Editing a nanobody against pyridoxine 5'-phosphate synthase

Target, pyridoxine 5'-phosphate synthase from Wolbachia sp. subsp. Drosophila simulans: MKLGVNIDHVATLRNARGTSYPDPLKAAEIAIDAGADFITVHLREDRRHIRDEDVFNLKKSISTELNLEIAATEEMLEIAKKVKPYSISIVPEKREELTTEGGLDIVNMHSKLSSIIEEMHSSSIKVSLFIDPNIDQLKYLEKLGTKPDIIEIHTGDYCDNPSEKKLQLITNAAEYVNKLGIECHAGHGITYEHAKKMTRIPHISALNIGHYLISEAVFYGLHSVVKTMKMTMSN

Starting nanobody: EVQLVESGGGLVQPGRSLTLSCAASGFLNNIIFAGWYRQAPGKQRELVAAIIHGLLLYADSVKGRFTISRDNAKNSIYLQMNSLRPEDTALYYCAAILPFSTRSDYWGQGTQVTVSS

Here is the predicted structure of the unmutated complex.
């Protein structure tokens, strides 16, 4: 199982005082050395955490693939075409883009998402969609004119209040995505114990983890925390 | 620098118990991760049990039968293996991770456990 490390909150701390430190590029290099398989950053429209310069510096300098999380807007798609990351992840940033659980509202957005996927594929950029483990959302993947390359299952509800029912929803979602021939990832709110549980779910090939790793790094160092997560995920 | 040495392996009948020990040279009371892995012939190495600064994790195949523990005074990590099965036959490795390190993982050489009638 692959590990994607989201370093957004390194940029959060840098921005709190407007300094040059902590440096997101240095954090990415440390995470990669510790075993991260790819780096994820979210370039928000408001640039609250990651800034445009960070994205270009990361793409230029890291030895792994870059996954760029963005809203479904023309500005962000144009930036993606200039950066040429390995993949983009379409994430909701506005209330009308959300379900109540926090994933993309595919039911309302499928025509727009079809257009985005075609545009990104024309630029040789892979597309990931961040979707609830909910059959009502997942079945609308069949309405897309062009399939995404990846589905990232939103794990936040499970991670906040674990239950066997919620774990089964994630498992069923992963099976569904696999039947469509789409690569399946999982992310949001994942800790060490959650990650171990996720390794048991068939067809999930990667975890994307951010906030927890950066939080733990304050106490144990980023290299050791990323290595611990990778070792916890080993099979 | 930490060195890990496993002991306590051997030949044992199904249904019996063994305790594996992992002695460390150096300080263990600051580790972020302590774990036991196993590798059967022709299979990939798998995580059996881990302690992550107080959190206990087990593989499904050993949950309820195996217990990981740590003794800081003896600078040691233990794996209590009860109700052993032939499928538990493997080379068992101890591993540790220190905080604030750029070399984060340390491994022992392994101890063989063979469960056979």
């Amino acid at each position: 199982m692959k590990l994607g490390v989201n370093i957004d909150h390194v940029a959060t701390l840098r921005n709190a005082r407007g300094t040059s430190y902590p440096d997101p590029l240095k954090a990415a290099e440390i995470a990669i050395d510790a075993g991260a398989d790819f780096i994820t950053v979210h370039l928000r429209e408001d640039r609250r955490h990651i800034r445009d310069e960070d994205v270009f510096n990361l793409k230029k300098s890291i030895s792994t693939e870059l996954n760029l999380e963005i809203a479904a807007t023309e500005e962000m798609l144009e930036i993606a075409k200039k950066v040429k990351p390995y993949s983009i992840s379409i994430v909701p940033e506005k209330r009308e883009e959300l379900t109540t659980e926090g994933g993309l509202d595919i039911v309302n957005m499928h025509s727009k998402l079809s257009s985005i996927i075609e545009e990104m594929h024309s630029s040789s950029i892979k597309v990931s969609l961040f979707i609830d483990p909910n059959i009502d959302q997942l079945k609308y993947l069949e309405k897309l004119g062009t399939k995404p390359d990846i589905i990232e299952i939103h794990t936040g509800d499970y991670c906040d209040n674990p239950s066997e029912k919620k774990l089964q929803l994630i498992t069923n979602a992963a099976e569904y995505v696999n039947k469509l021939g789409i690569e399946c990832h999982a992310g949001h709110g994942i800790t060490y114990e959650h990650a171990k549980k996720m390794t048991r779910i068939p067809h999930i090939s990667a975890l994307n983890i951010g906030h927890y790793l950066i939080s733990e790094a304050v106490f144990y160092g980023l290299h050791s925390v990323v290595k611990t997560m990778k070792m916890t995920m080993s099979n | 620098e930490v060195q890990l040495v496993e002991s306590g392996g051997g030949l044992v009948q199904p249904g019996r118990s063994l305790t594996l020990s992992c002695a460390a040279s150096g300080f263990l009371n600051n580790i972020i991760f302590a774990g036991w892995y196993r590798q059967a012939p022709g299979k990939q190495r798998e995580l059996v049990a881990a302690i992550i600064h107080g959190l206990l994790l087990y593989a499904d195949s050993v949950k309820g039968r195996f217990t990981i523990s740590r003794d800081n005074a003896k600078n040691s990590i233990y794996l209590q293996m009860n109700s052993l099965r032939p499928e538990d036959t493997a080379l068992y490795y101890c591993a540790a991770i220190l905080p604030f390190s750029t070399r984060s993982d340390y491994w022992g050489q392994g101890t063989q456990v063979t469960v056979s009638s």

Every structure and outcome here is a computed prediction, and none comes from a binding measurement.

1. The first mutant carries S101N in the nanobody's CDR3 (numbered sequentially along the chain). S101 uses its backbone to hydrogen bond with target H223 and S224. The edit is predicted to impair binding, so the starting design remains the running best. Asparagine keeps those bonds, and binder E46 gains a contact with target N235, so the contacts do not explain the loss.

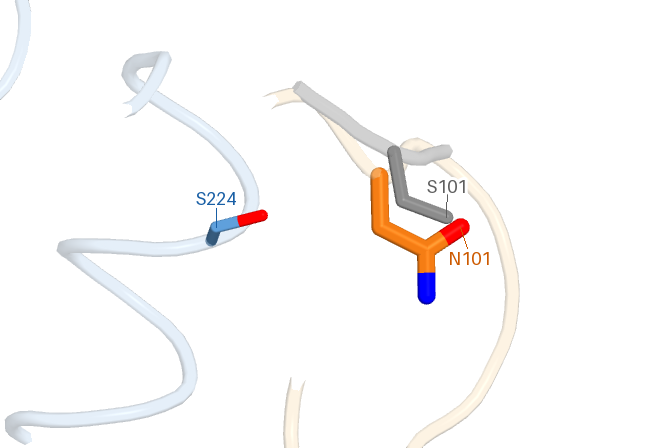
S101N beside target S224, with the old side chain in gray, the new one in orange and the target in blue. Each close-up shows one of several predicted models, with close polar atoms joined by dashes; the discussion ignores those that don't recur across predictions.

2. L98H replaces a CDR3 leucine whose backbone hydrogen bonds with target S224. Predicted binding is impaired, and the edit is dropped. Histidine only grazes S224, and binder I32 and F100 also lose their contacts with that serine. A new salt bridge from binder R103 to target D33 apparently does not compensate. The leucine may help to hold the loop in shape.

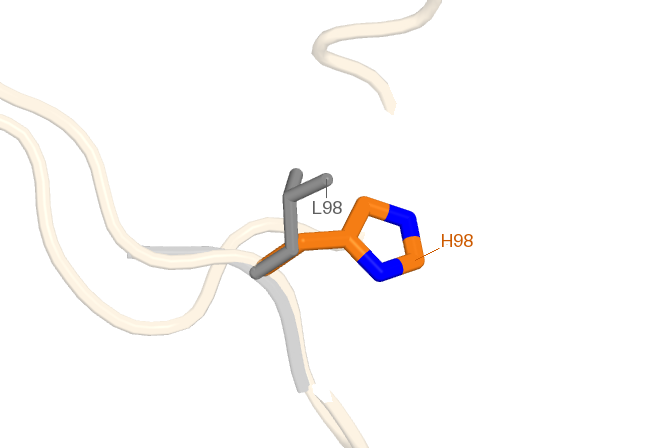
L98H, with no target residue near enough to be drawn.

3. This mutant combines I97V and F100N in CDR3. I97 lies against target S224, K227, T228 and M231. F100 covers target F219, Y220 and G221, while its backbone bonds to Y220 and S224. The pair is predicted to leave binding about unchanged and is not kept. The shorter valine no longer reaches T228. Asparagine keeps the backbone bonds and the Y220 contact, but trades packing on F219 and G221 for a hydrogen bond to the G221 backbone. The edits could each be neutral, or they could cancel out.

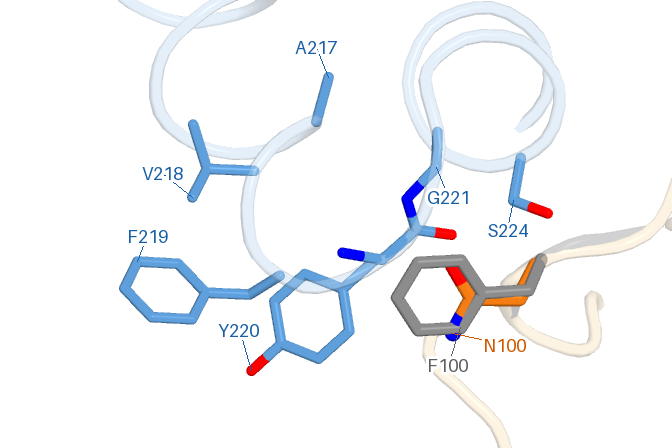
F100N with target F219, Y220, G221 and S224.

4. F100N now comes alone, removing the ring that rests on target F219, Y220 and G221. It is predicted to impair binding and is discarded. Asparagine makes the same contacts as in the double mutant, and its hydrogen bond probably repays too little for the lost aromatic packing. The comparison suggests that I97V offsets this cost, although valine is untested alongside F100.

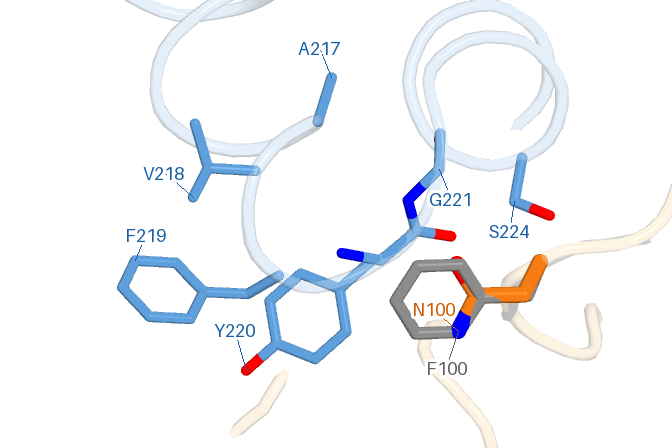
F100N beside target residues A217 to G221 and S224.

5. T102N and S104G alter CDR3 residues that hydrogen bond with target H223, T102 through its backbone and S104 through its side chain. Together they are predicted to improve binding, and this mutant becomes the running best. Those hydrogen bonds disappear: N102 rests against H223, and G104 only brushes target H223 and K227. Glycine allows backbone angles that other residues disfavor, so the loop may sit with less strain, but neither edit can be credited separately.

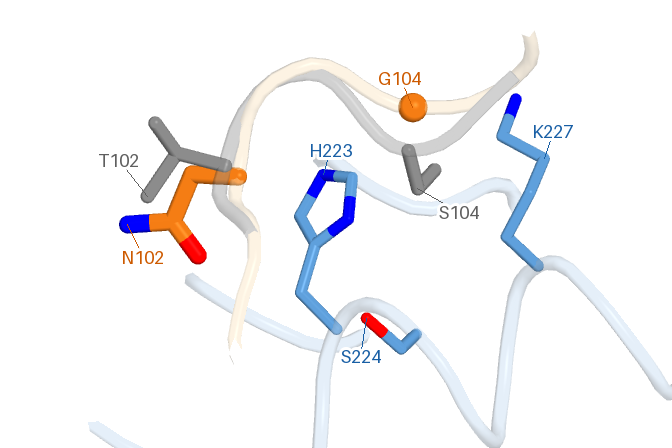
T102N and S104G with target H223, S224 and K227.

6. With N102 and G104 carried forward, H53D changes a CDR2 histidine that hydrogen bonds with target E216 and leans on Y220. Predicted binding stays about level, so histidine is retained. Aspartate still touches Y220 and adds a hydrogen bond to it, but also puts a negative charge near E216. The new bond and some added contacts elsewhere plausibly balance that repulsion.

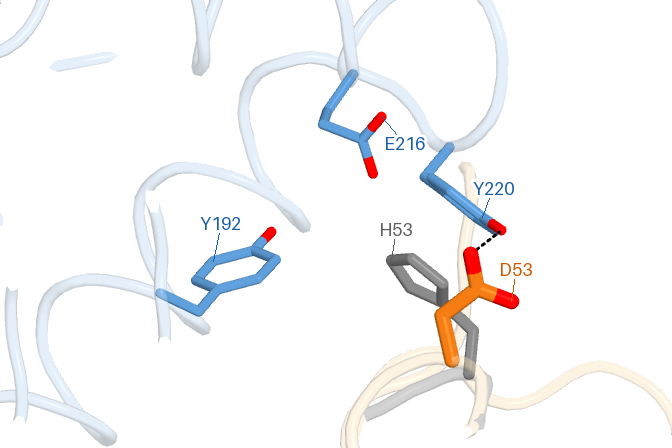
H53D with target Y192, E216 and Y220.

7. L98T returns to the leucine that meets target S224 through a backbone hydrogen bond. The mutant is predicted to impair binding and is set aside. Threonine preserves the bond, and binder L47 and I52 gain contacts with target T232, so the interface offers no clear cause. Since histidine also does worse here, leucine's nonpolar side chain may matter within the nanobody itself.

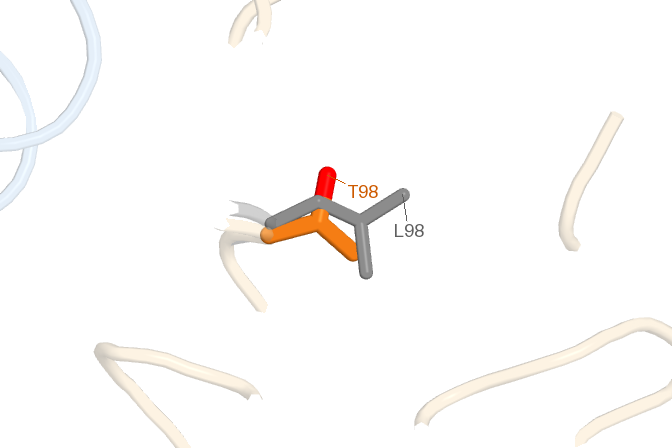
L98T, with no target residue close enough to show.

8. I32N puts an amide in CDR1, where isoleucine nestles against target Y220, S224 and V225. The prediction is impaired binding, and the running best stands. Asparagine keeps Y220 and hydrogen bonds with target S224 and T228, but loses V225. Meanwhile, binder F100 and S101 lose their backbone bonds to S224, and binder H53 loses its bond to target E216. A polar group must shed water to enter an interface, and this one seems to disturb neighboring bonds as well.

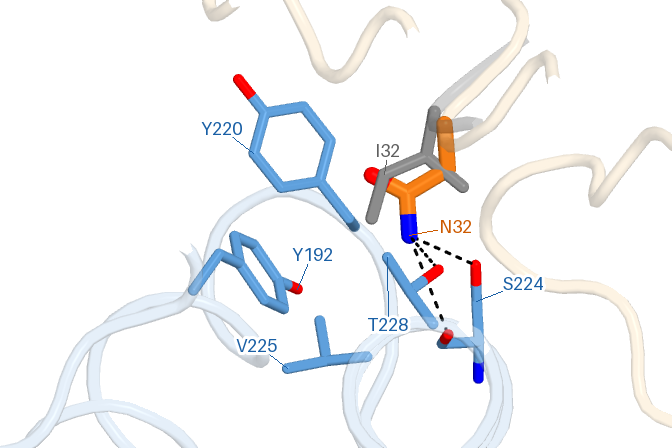
I32N with target Y220, S224, V225 and T228.

9. H53G and F100N together remove the histidine that touches target E216 and Y220 and the ring that spans F219 to G221. This combination is predicted to impair binding and is not carried forward. Glycine makes no lasting contact with the target, and asparagine again exchanges packing for a bond to the G221 backbone. Binder L57 also parts from target E193, and binder S101 loses its bond to target H223. Thinner packing around Y220 is a likely cause, though each edit's share is unknown.

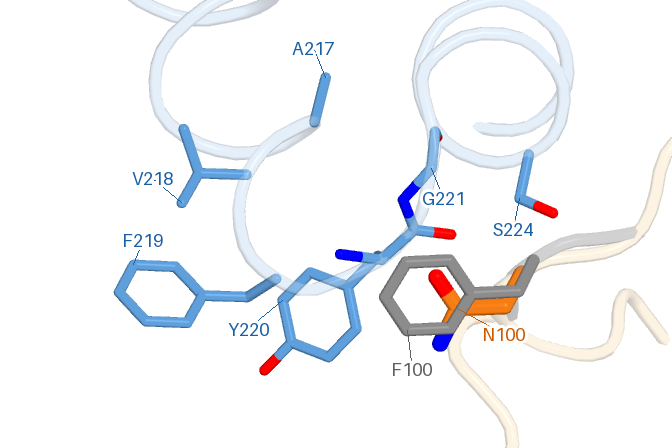
F100N near target F219, Y220, G221 and S224.

10. H53L is paired with F100N, again replacing the histidine at target E216 and Y220 and the phenylalanine over F219 to G221. Binding is predicted to be about the same, and the running best is unchanged. Leucine cannot hydrogen bond with E216 but stays against Y220, while N100 behaves as before. This mutant differs from the previous one only at position 53, so leucine is favored over glycine in this setting, perhaps because it still covers the tyrosine.

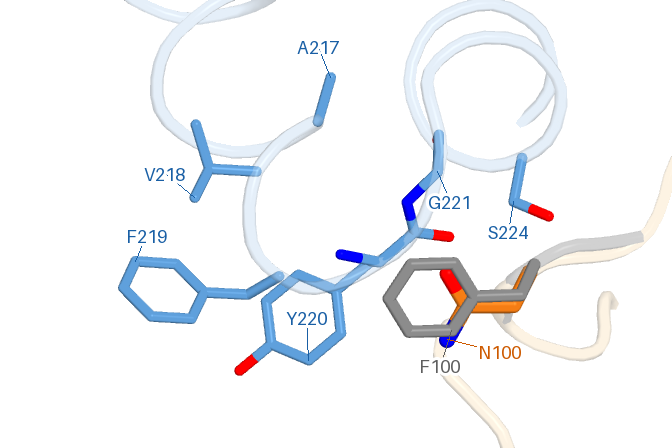
F100N alongside target A217 to G221 and S224.

11. F100M substitutes a flexible nonpolar chain for the ring lying on target F219, Y220 and G221. It is predicted to impair binding, so F100 stays. Methionine reaches the same residues and keeps the backbone bonds, although binder L55 loses target E193 and binder I97 loses target M231. Taken with F100N, this suggests that the site prefers a flat, rigid ring and that nonpolar character alone is not enough.

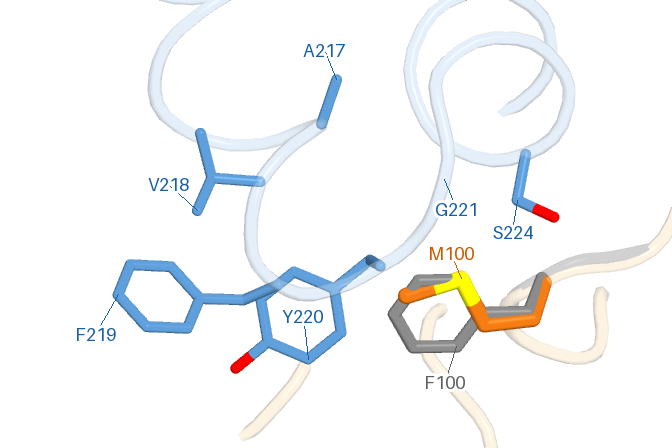
F100M with target F219, Y220, G221 and S224.

12. H53T puts a small, branched residue in place of the histidine contacting target E216 and Y220. Little changes in predicted binding, and the edit is not adopted. Threonine keeps the Y220 contact without the E216 bond, and binder I52 shifts from target T228 to T232. The hydrogen bond to E216 therefore looks dispensable.

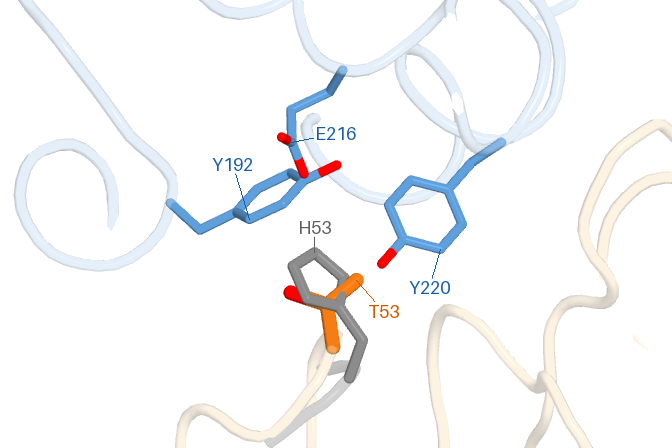
H53T beside target Y192, E216 and Y220.

13. H53M replaces the same histidine, with its bond to target E216 and its contact with Y220. This edit is predicted to impair binding and is dropped. Methionine touches Y220 just as threonine does, so that contact cannot account for the difference. Nearby, binder L55 loses target E193, while binder L57 and Y58 engage target K196. The long side chain may nudge CDR2 into a less favorable position.

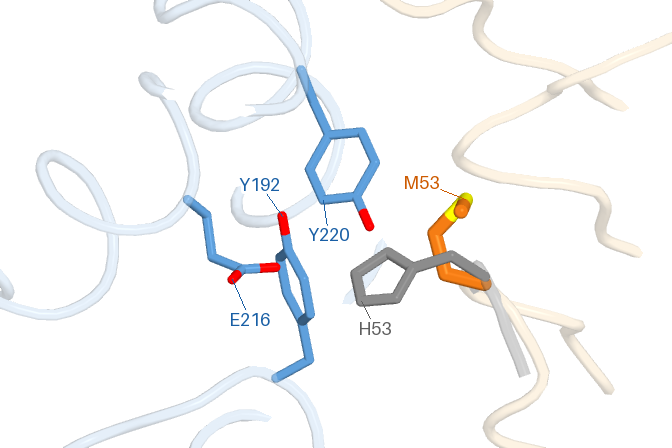
H53M near target Y192, E216 and Y220.

14. P99K changes a CDR3 proline that sits against target Y220. It is predicted to improve binding slightly and joins N102 and G104 in the running best. Lysine also lies against Y220 and forms no new salt bridge, so the contacts leave the gain unexplained. Its methylene groups may stand in for the proline ring while allowing the backbone more freedom.

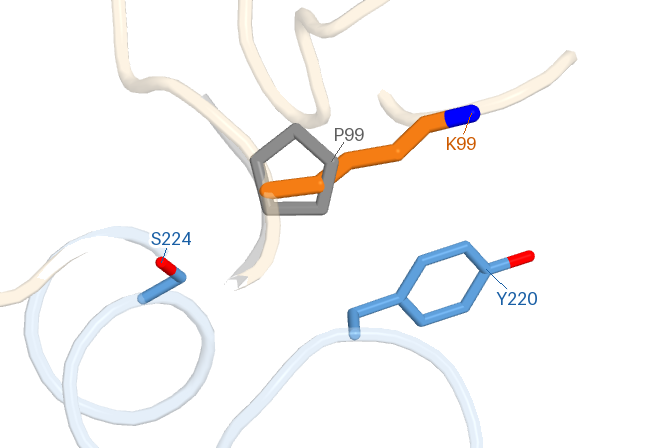
P99K with target Y220 and S224.

15. I32L moves the branch point of the CDR1 side chain, which in the running best touches target Y220 and V225. Predicted binding improves slightly, and the edit is kept. Leucine holds those contacts and also reaches target S224, as isoleucine does in the starting design. It probably fits a little better while preserving the nonpolar character that asparagine lacks.

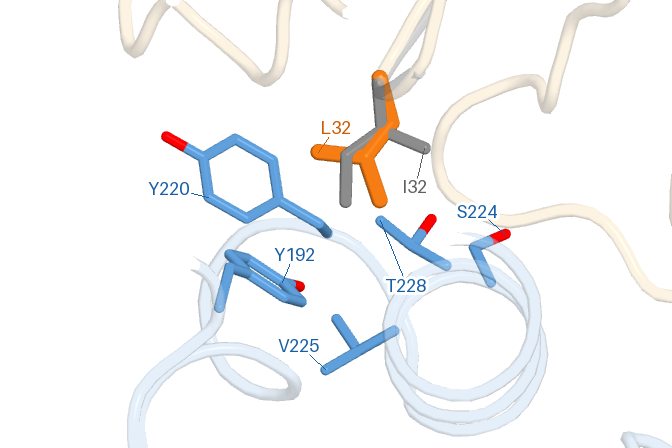
I32L with target Y220, S224, V225 and T228.

The best design overall carries I32L, P99K, T102N and S104G: EVQLVESGGGLVQPGRSLTLSCAASGFLNNILFAGWYRQAPGKQRELVAAIIHGLLLYADSVKGRFTISRDNAKNSIYLQMNSLRPEDTALYYCAAILKFSNRGDYWGQGTQVTVSS

It is predicted to bind far better than the starting nanobody, and its interface is modelled with confidence.

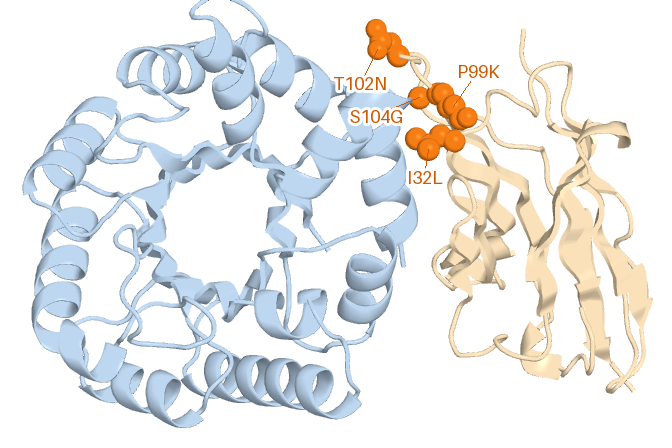
The whole final complex, with the target in pale blue, the nanobody in pale orange and the side chains changed by I32L, P99K, T102N and S104G as orange spheres.

The predictions favor a binder that packs closely along the target's stretch from F219 to M231. Around target Y220, they favor a branched nonpolar residue at binder position 32, with leucine slightly ahead of isoleucine, along with phenylalanine at 100 and, by a small margin, lysine at 99. Binder L98 and S101 are best left alone, even though they bond to the target through their backbones. Beside target H223, N102 and G104 are favored as a pair. Binder position 53 accepts histidine, aspartate or threonine about equally.

The rest of the modelled interface relies on binder F33, Y37, I97 and W107 around target M231, and on binder I52, L55 and L57 near target Y192 and E193. Salt bridges join binder D60 to target R200 and binder D105 to target K227. Of these binder positions only 97 is varied, so their preferences remain largely untested.

The predictions argue against asparagine at 32 or 101, histidine or threonine at 98, methionine at 53 or 100, F100N alone, and H53G combined with F100N. Extra hydrogen bonds are a poor guide on this surface, especially when they come at the expense of nonpolar packing.